Reshaping a minibinder against an XRE family regulator

The target was an XRE family transcriptional regulator from Halomonadaceae: MPRKSPAPSEKSEQDSSDTLPREPATDPAAQSERKDTITAAADETRLGLEQHIARALKQQRVSQGYKISDVSRIAGVSQGMISKVENAQVSTSLDTLNKLCNALSLPISKLFSDYDVNGRGAQHIKAGQGMQVVRTGTEVGHAYQLLSYKQGPKKRYEPFLITMDDASEVFPNFCHAGHEFIYLLSGHLTYRHGDKFYEMGPGDSLAFDAGVPHGPEKLNEVPIQLLSIIHYDDNE

The starting design was a 70-residue minibinder: MKISAEEFAKRAFEFREENGLYALSESQKDLLLEQLIRYFGKDFKDGGLTEEKFELIKEIVHAVPDYEAR

The two are predicted to dock like this:
Amino acid sequence: MPRKSPAPSEKSEQDSSDTLPREPATDPAAQSERKDTITAAADETRLGLEQHIARALKQQRVSQGYKISDVSRIAGVSQGMISKVENAQVSTSLDTLNKLCNALSLPISKLFSDYDVNGRGAQHIKAGQGMQVVRTGTEVGHAYQLLSYKQGPKKRYEPFLITMDDASEVFPNFCHAGHEFIYLLSGHLTYRHGDKFYEMGPGDSLAFDAGVPHGPEKLNEVPIQLLSIIHYDDNE
Amino acid sequence: MKISAEEFAKRAFEFREENGLYALSESQKDLLLEQLIRYFGKDFKDGGLTEEKFELIKEIVHAVPDYEAR
Repeated sequence: MPRKSPAPSEKSEQDSSDTLPREPATDPAAQSERKDTITAAADETRLGLEQHIARALKQQRVSQGYKISDVSRIAGVSQGMISKVENAQVSTSLDTLNKLCNALSLPISKLFSDYDVNGRGAQHIKAGQGMQVVRTGTEVGHAYQLLSYKQGPKKRYEPFLITMDDASEVFPNFCHAGHEFIYLLSGHLTYRHGDKFYEMGPGDSLAFDAGVPHGPEKLNEVPIQLLSIIHYDDNE
Repeated sequence: MKISAEEFAKRAFEFREENGLYALSESQKDLLLEQLIRYFGKDFKDGGLTEEKFELIKEIVHAVPDYEAR
């Protein structure tokens, strides 16, 4: 009797950066990556090793309570370089990486002791540690967290946690490539897709063609927490 | 003094295997080599790695787990 596959699991790795370069385009059909330039260094050159090194260094630094300026002073490496390395924006030399590791009391070998060469491991992001992103058309971007961003050069999907705390906030009509699934975790809202309106409460979901104008119409009860997953076809 | 990328790969993986670790598969070796050369590309310029830097690379290669051998 065939068995269902288990649900995916994630390990504790926080780190972030990058991913999604774009201009503010108003072309909805060709560009679902409106904020793909949010972390400009995080584009198609983002690779598993660069992301692993960035995450491991940042995690060690934060766990020790160090600011980037503290590591800079101890390691003799500029703050700009540390920031770029921790955001996977650049690669670095062995000498520089060794200096950073020494400043963090971390053997360079330990940095790699859980590195998955094939990238077949899970990505675990702790609550609140998703990558902050700004959605084009909103004046306040702090409400969007990207929950997965190790997908190689071609995006398969983008999961967002969206938090809306201001019932008076007005959203534009979003329109972009892909198919979108939303699931309401808390709050109440009226969601628009095309000319149709859907009343949503906790536990409700809606799935739709994102190429049709869509978005929150009315925030009926805040705070709202909404999971949004955009799935992209291989053709686009 | 300096080690070419090809000699680096040979020596680093041989060191890992000679020290009692499970061998990485040939595809894992190829991929890890590509990743390390890309990331540390500046260290490979001018004809290869110094011996001191090669010692660091050996420690890195030694530490990478073989998840299939767990």

The site combined hydrophobic target residues, including Leu49, Ile53, Leu94, Ile108 and Phe112, with two loop stretches, Ser91 to Ser93 and Asp114 to Val117. The binder met it with its second and third helices. All structures and effects on binding here are a prediction model's estimates, not measurements. Each variant was made from, and compared with, the best design so far, called the baseline.

The first variant swapped Leu36 to Ile, Ala63 to Val and Tyr67 to Leu. The predicted verdict was a large loss. On the third helix, Ala63 had rested against target Ser109, and Tyr67 had hydrogen-bonded to the backbone of target Asp114. Leucine's side chain cannot make that bond, and isoleucine and valine suit helices less well than the residues they replaced. The variant could not be placed reliably on the target, so these explanations remain guesses.

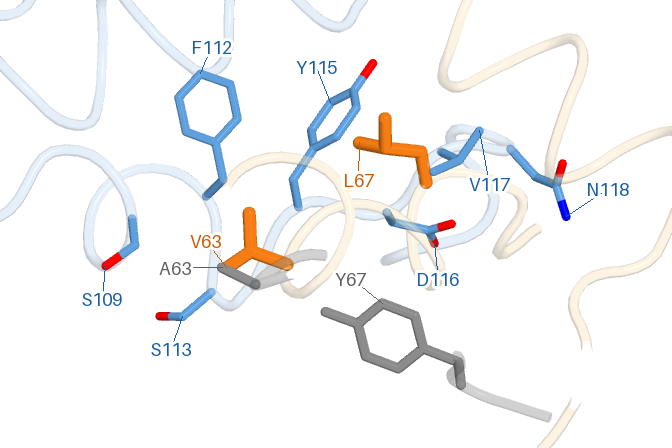
Ala63 to Val and Tyr67 to Leu near target Ser109 and Tyr115, with old side chains gray, new ones orange and target residues blue. Here and below, any dashes link polar atoms that lie close in one sampled model; the text follows the consensus of the predictions, so the two can differ.

With Arg38 changed to Lys and Tyr39 to Gln, both on the second helix, the complex was expected to be less stable. Lysine kept the positive charge but lost arginine's salt bridge to target Glu50. Tyr39 had spanned target Leu49, Glu50, Ile53, Ser91 and Thr92. Glutamine covered less of that patch, and its new hydrogen bond to the backbone of target Thr92 apparently did not make up the difference.

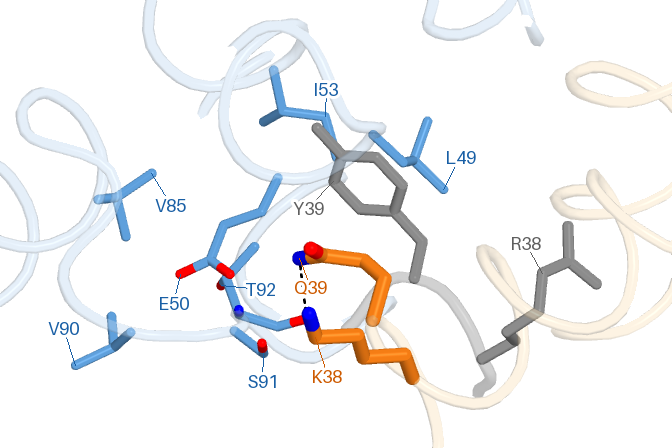
Arg38 to Lys and Tyr39 to Gln near target Leu49, Glu50 and Ser91.

Carrying Leu56 to Phe, Ala63 to Ile and Val64 to Ile, the modelled binder appeared to bind far less tightly. Leu56 had lain against target Asn98 and Ala63 against target Ser109, while Val64 grazed target Phe112. Enlarging all three may have crowded this face of the third helix, though no dependable arrangement emerged to show it.

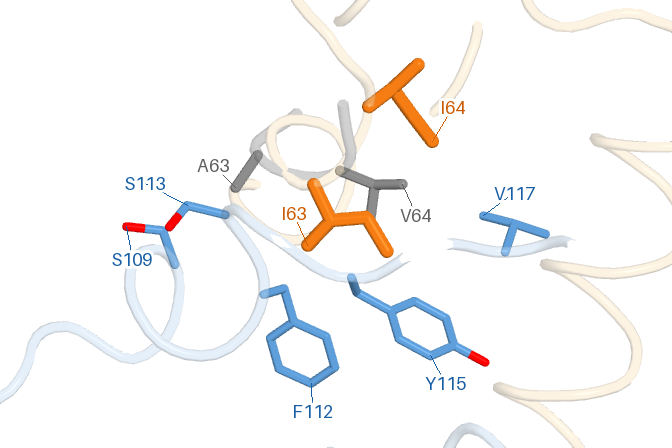
Ala63 to Ile and Val64 to Ile near target Ser109 and Phe112.

Next came Lys53 to Gln, His62 to Lys and Pro65 to Ala. The computed verdict was a gain, and all three entered the baseline. Gln53 stayed against target Leu94 and added a hydrogen bond to target Asp95. Position 62 had no lasting contact before or after, and Ala65 gave up proline's contacts with target Ser113 and Asp114. Proline disrupts helical hydrogen bonding, so alanine may have steadied the third helix, but no swap was tested alone. As the binder shifted, its Gln28 also bonded to target Asn118.

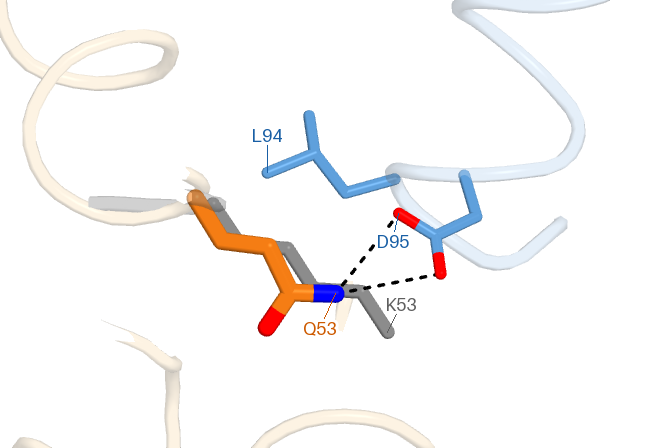
Lys53 to Gln beside target Leu94 and Asp95.

Once the binder acquired Gln28 to Trp and Leu56 to Trp, the predicted complex was less stable. Trp28 traded the hydrogen bond to target Asn118 for contact with target Val117. Trp56 kept target Leu94 and Asn98 and also reached Ile108. The binder moved too, so the bulky rings may have bought their contacts at the expense of the overall fit.

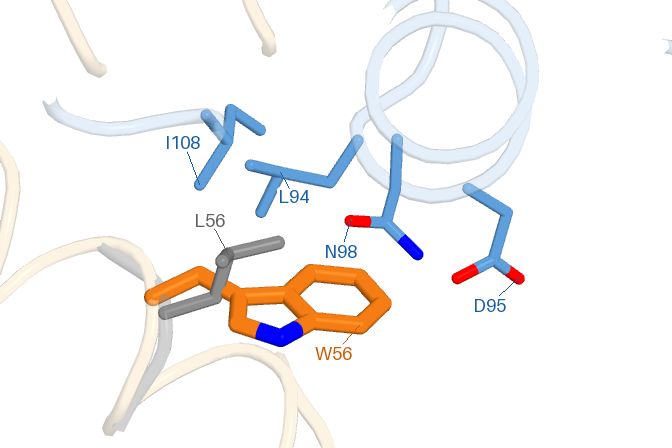
Leu56 to Trp among target Leu94, Asn98 and Ile108.

With Ser25 to Thr, Leu31 to Gly and Gln35 to Ile, predicted binding was much weaker, and the binder found no convincing position. Ser25 had made no regular contact, but Leu31 had leaned on target Val117, and Gln35 had hydrogen-bonded to target Tyr115 and the Val117 backbone. Isoleucine has no polar group for those bonds, while glycine removes the side chain and tends to loosen a helix. Either could have contributed.

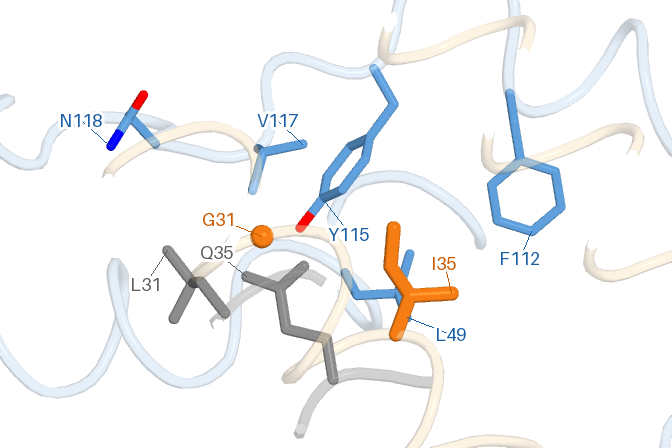
Leu31 to Gly and Gln35 to Ile near target Leu49, Tyr115 and Val117.

Phe40 to Asn, Ile60 to Trp and Ala69 to Trp were assessed together, and the prediction was a heavy loss. Phe40 had covered target Ser93, Leu94 and Leu97, and Ile60 had nestled against target Ile108 and Phe112. Ala69 had no steady partner. The new complex was too uncertain to inspect, but asparagine was plausibly too polar for the first patch and tryptophan too large for the second.

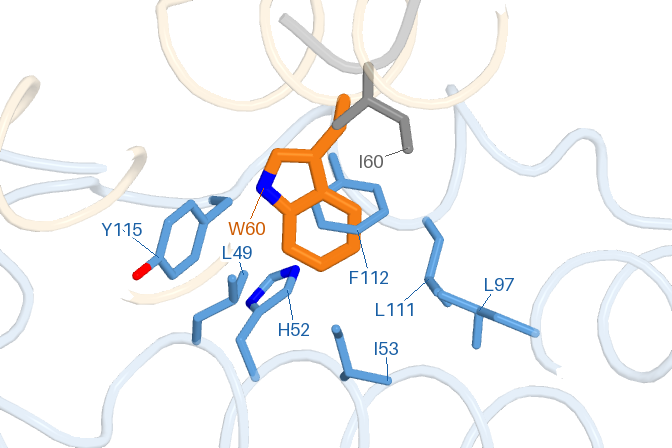
Ile60 to Trp near target Leu97, Leu111 and Phe112.

Swapping Leu21 to Val, Leu32 to Tyr and Val64 to Tyr gave a complex computed to be less stable. Position 21, in a loop, remained uninvolved, Tyr32 kept the contact with target Val117, and Tyr64 pressed against target Phe112 and Tyr115, which valine had only brushed. The binder shifted, gaining a salt bridge from Arg70 to target Asp114 and losing Gln28's bond to target Asn118. These mixed changes did not clearly explain the result.

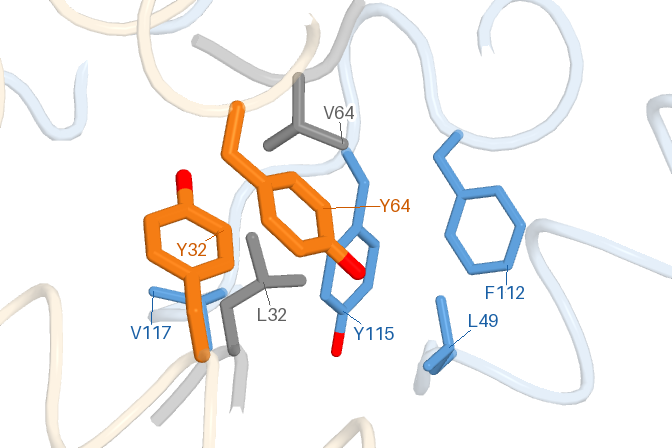
Leu32 to Tyr and Val64 to Tyr near target Phe112, Tyr115 and Val117.

With Arg38 to Phe, Tyr39 to Leu and Glu68 to Gln, the binder was predicted to hold the target less tightly. Phe38 lost both the salt bridge to target Glu50 and a hydrogen bond to the backbone of target Arg46. Leu39 reached only target Leu49 and Glu50, again suggesting that tyrosine's breadth mattered. Gln68 removed a negative charge near target Asp116, but any relief was outweighed.

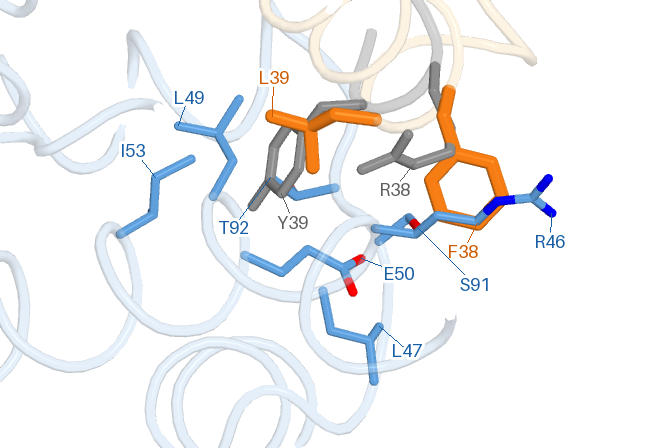
Arg38 to Phe and Tyr39 to Leu near target Arg46, Leu49 and Glu50.

Another variant combined Ile60 to Thr, Tyr67 to Arg and Arg70 to Tyr. The modelled verdict was a large loss, with no trustworthy placement. Threonine put a hydroxyl where isoleucine had met the hydrophobic target Ile108 and Phe112. Tyr67 had lain along target Ser113 to Tyr115 and reached Gly152 and Pro153, whereas Arg70 had hardly met the target. Lost packing at positions 60 and 67 seems the likelier cause.

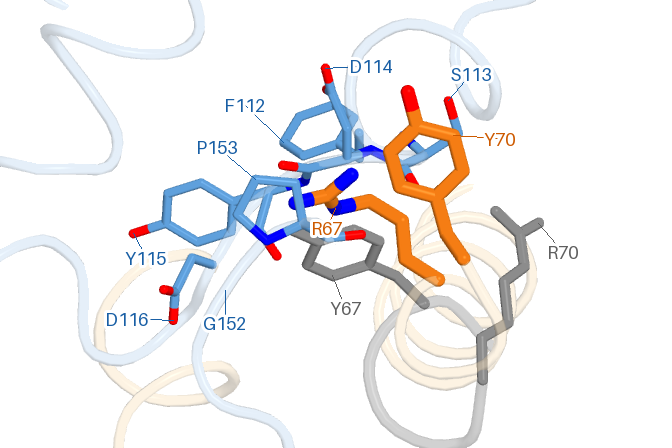
Tyr67 to Arg and Arg70 to Tyr near target Ser113, Asp114 and Gly152.

Given Leu24 to Tyr and Glu55 to Lys, the complex was expected to be more stable, and this became the baseline. Tyr24 reached from a binder loop to target Val117, where leucine had made no lasting contact. Position 55 had no steady partner in either form. The binder also resettled, bringing Val64 against target Phe112 and Tyr67 against target Met131 and Tyr149, so the benefit may have been partly indirect.

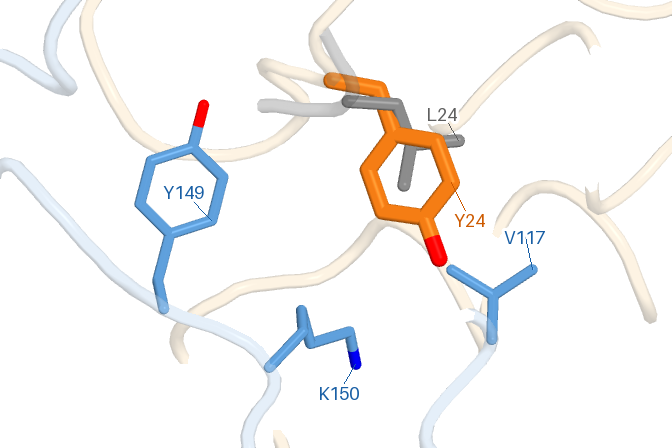
Leu24 to Tyr near target Val117, Tyr149 and Lys150.

With Leu36 to Ser, Tyr39 to Arg and Val64 to Leu, binding appeared far weaker in the model, which could not settle on a complex. Arginine placed a charge where tyrosine's ring had covered target Leu49 and Ile53. Leu36 had only skimmed target Leu49, though it may have supported the binder's own fold, and Val64 had sat against target Phe112 and Tyr115. The three effects could not be separated.

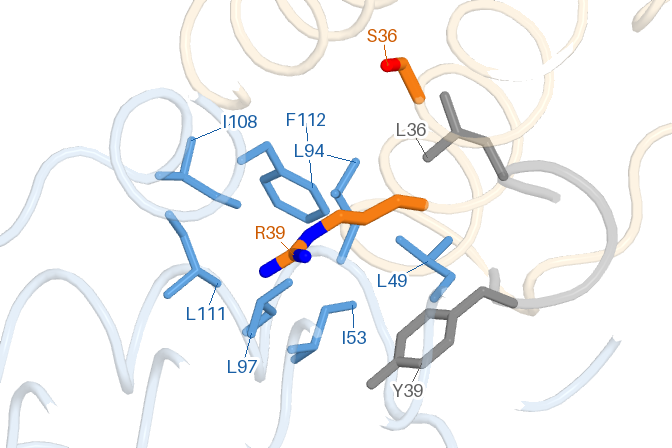
Leu36 to Ser and Tyr39 to Arg near target Leu49, Ile53 and Phe112.

Then Tyr24 went back to Leu, alongside Lys29 to Phe and Gln53 to Glu. The predicted verdict was a gain, and the baseline took all three. Leu24 only grazed target Val117, Phe29 found no regular partner, and Glu53 kept target Leu94 but lost the hydrogen bond to Asp95. These local contacts did not explain the improvement. Elsewhere, Tyr67 left target Met131 and Tyr149 and returned to Ser113, Asp114 and Tyr115, which may have been a better seat.

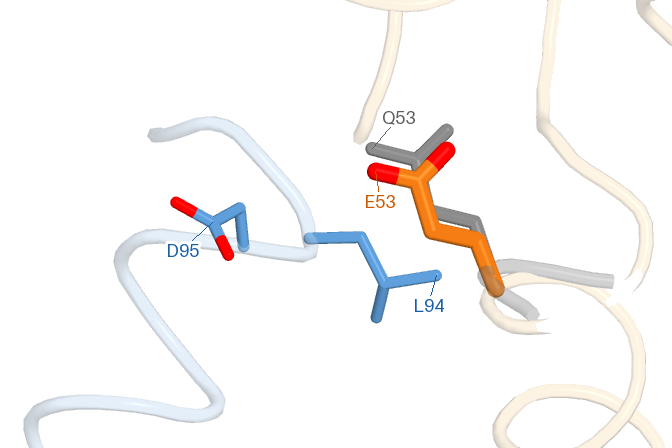
Gln53 to Glu beside target Leu94 and Asp95.

After Gln28 to His, Ala63 to Tyr and Tyr67 to Asp, the computed complex was less stable. His28 met target Asn118, and Tyr63 spread from target Ser109 onto Lys110, Phe112 and Ser113. Asp67, however, lost all of tyrosine's contacts along target Ser113 to Asp116. A short acidic side chain was probably a poor match for a stretch holding two aspartates.

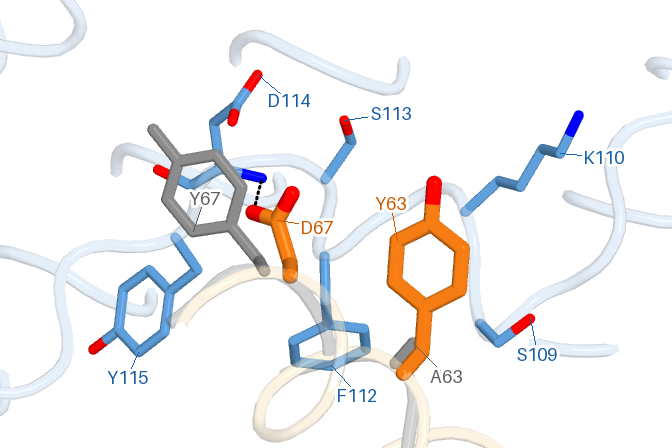
Ala63 to Tyr and Tyr67 to Asp near target Ser109, Ser113 and Asp114.

With Gln35 to His, Asp43 to Asn and Glu68 to Tyr, the binder was predicted to bind about as tightly, and the baseline stayed. His35 preserved the hydrogen bond to target Tyr115, and Asn43 the one to the backbone of target Leu94, suggesting that both positions accept similar polar groups. Tyr68 replaced a like-charge pairing with a hydrogen bond to target Asp116 and also engaged Val117. Any benefit may have been offset as Tyr39 slipped off target Thr92 and Tyr67 off target Asp116.

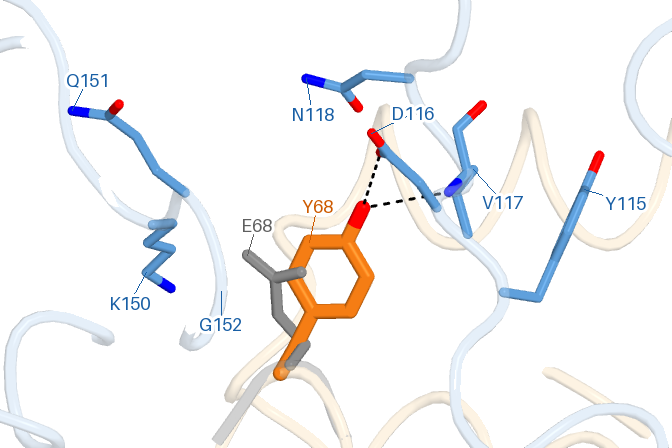
Glu68 to Tyr near target Asp116, Val117 and Gln151.

For Phe40 to His with Glu68 to Asn, the computed verdict was a large loss. His40 hydrogen-bonded to the backbone of target Leu94 but no longer reached Leu97, and Asn68 made only glancing contacts. In the shifted complex, the binder's Asp43, Leu49 and Glu53 all lost interactions with target Leu94. A more polar ring may have unsettled the cluster around that leucine.

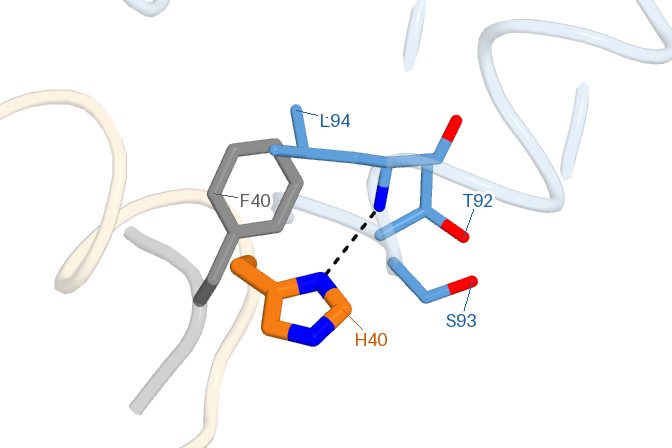
Phe40 to His beside target Thr92, Ser93 and Leu94.

The best design overall was the thirteenth variant: MKISAEEFAKRAFEFREENGLYALSESQFDLLLEQLIRYFGKDFKDGGLTEEEFKLIKEIVKAVADYEAR

It differed from the start by Lys29 to Phe, Lys53 to Glu, Glu55 to Lys, His62 to Lys and Pro65 to Ala, and was predicted to be far better, with a confidently modelled interface. Of those five residues, only Glu53 made a steady contact with the target.

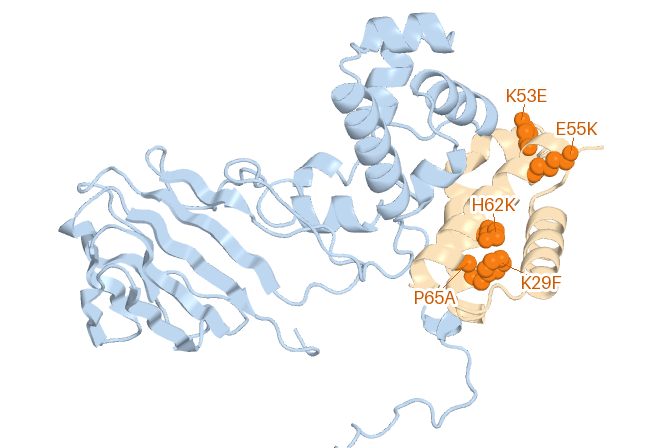
The final complex, with the target pale blue, the binder pale orange and side chains that differ from the start as orange spheres.

For this target, the predictions favor keeping the central contacts intact while adjusting the residues around them, although grouped swaps make each position's role an inference. On the binder's second helix, that means a broad aromatic Tyr39 over target Leu49 and Ile53, a nonpolar Phe40 against target Leu94 and Leu97, and leucines at 31 and 32 beside target Val117. Positions 35 and 43 suit side chains that can hydrogen-bond to target Tyr115 and the Leu94 backbone.

On the third helix, the predictions favor modest hydrophobic residues, Leu56, Ile60, Ala63 and Val64, facing target Ile108, Ser109 and Phe112, with Tyr67 along target Ser113 to Asp116. They argue against replacing the aromatics at 39, 40 and 67, making position 60 polar, or enlarging 56, 60, 63 and 64, since variants with extra bulk there fared worse even when they touched more of the target.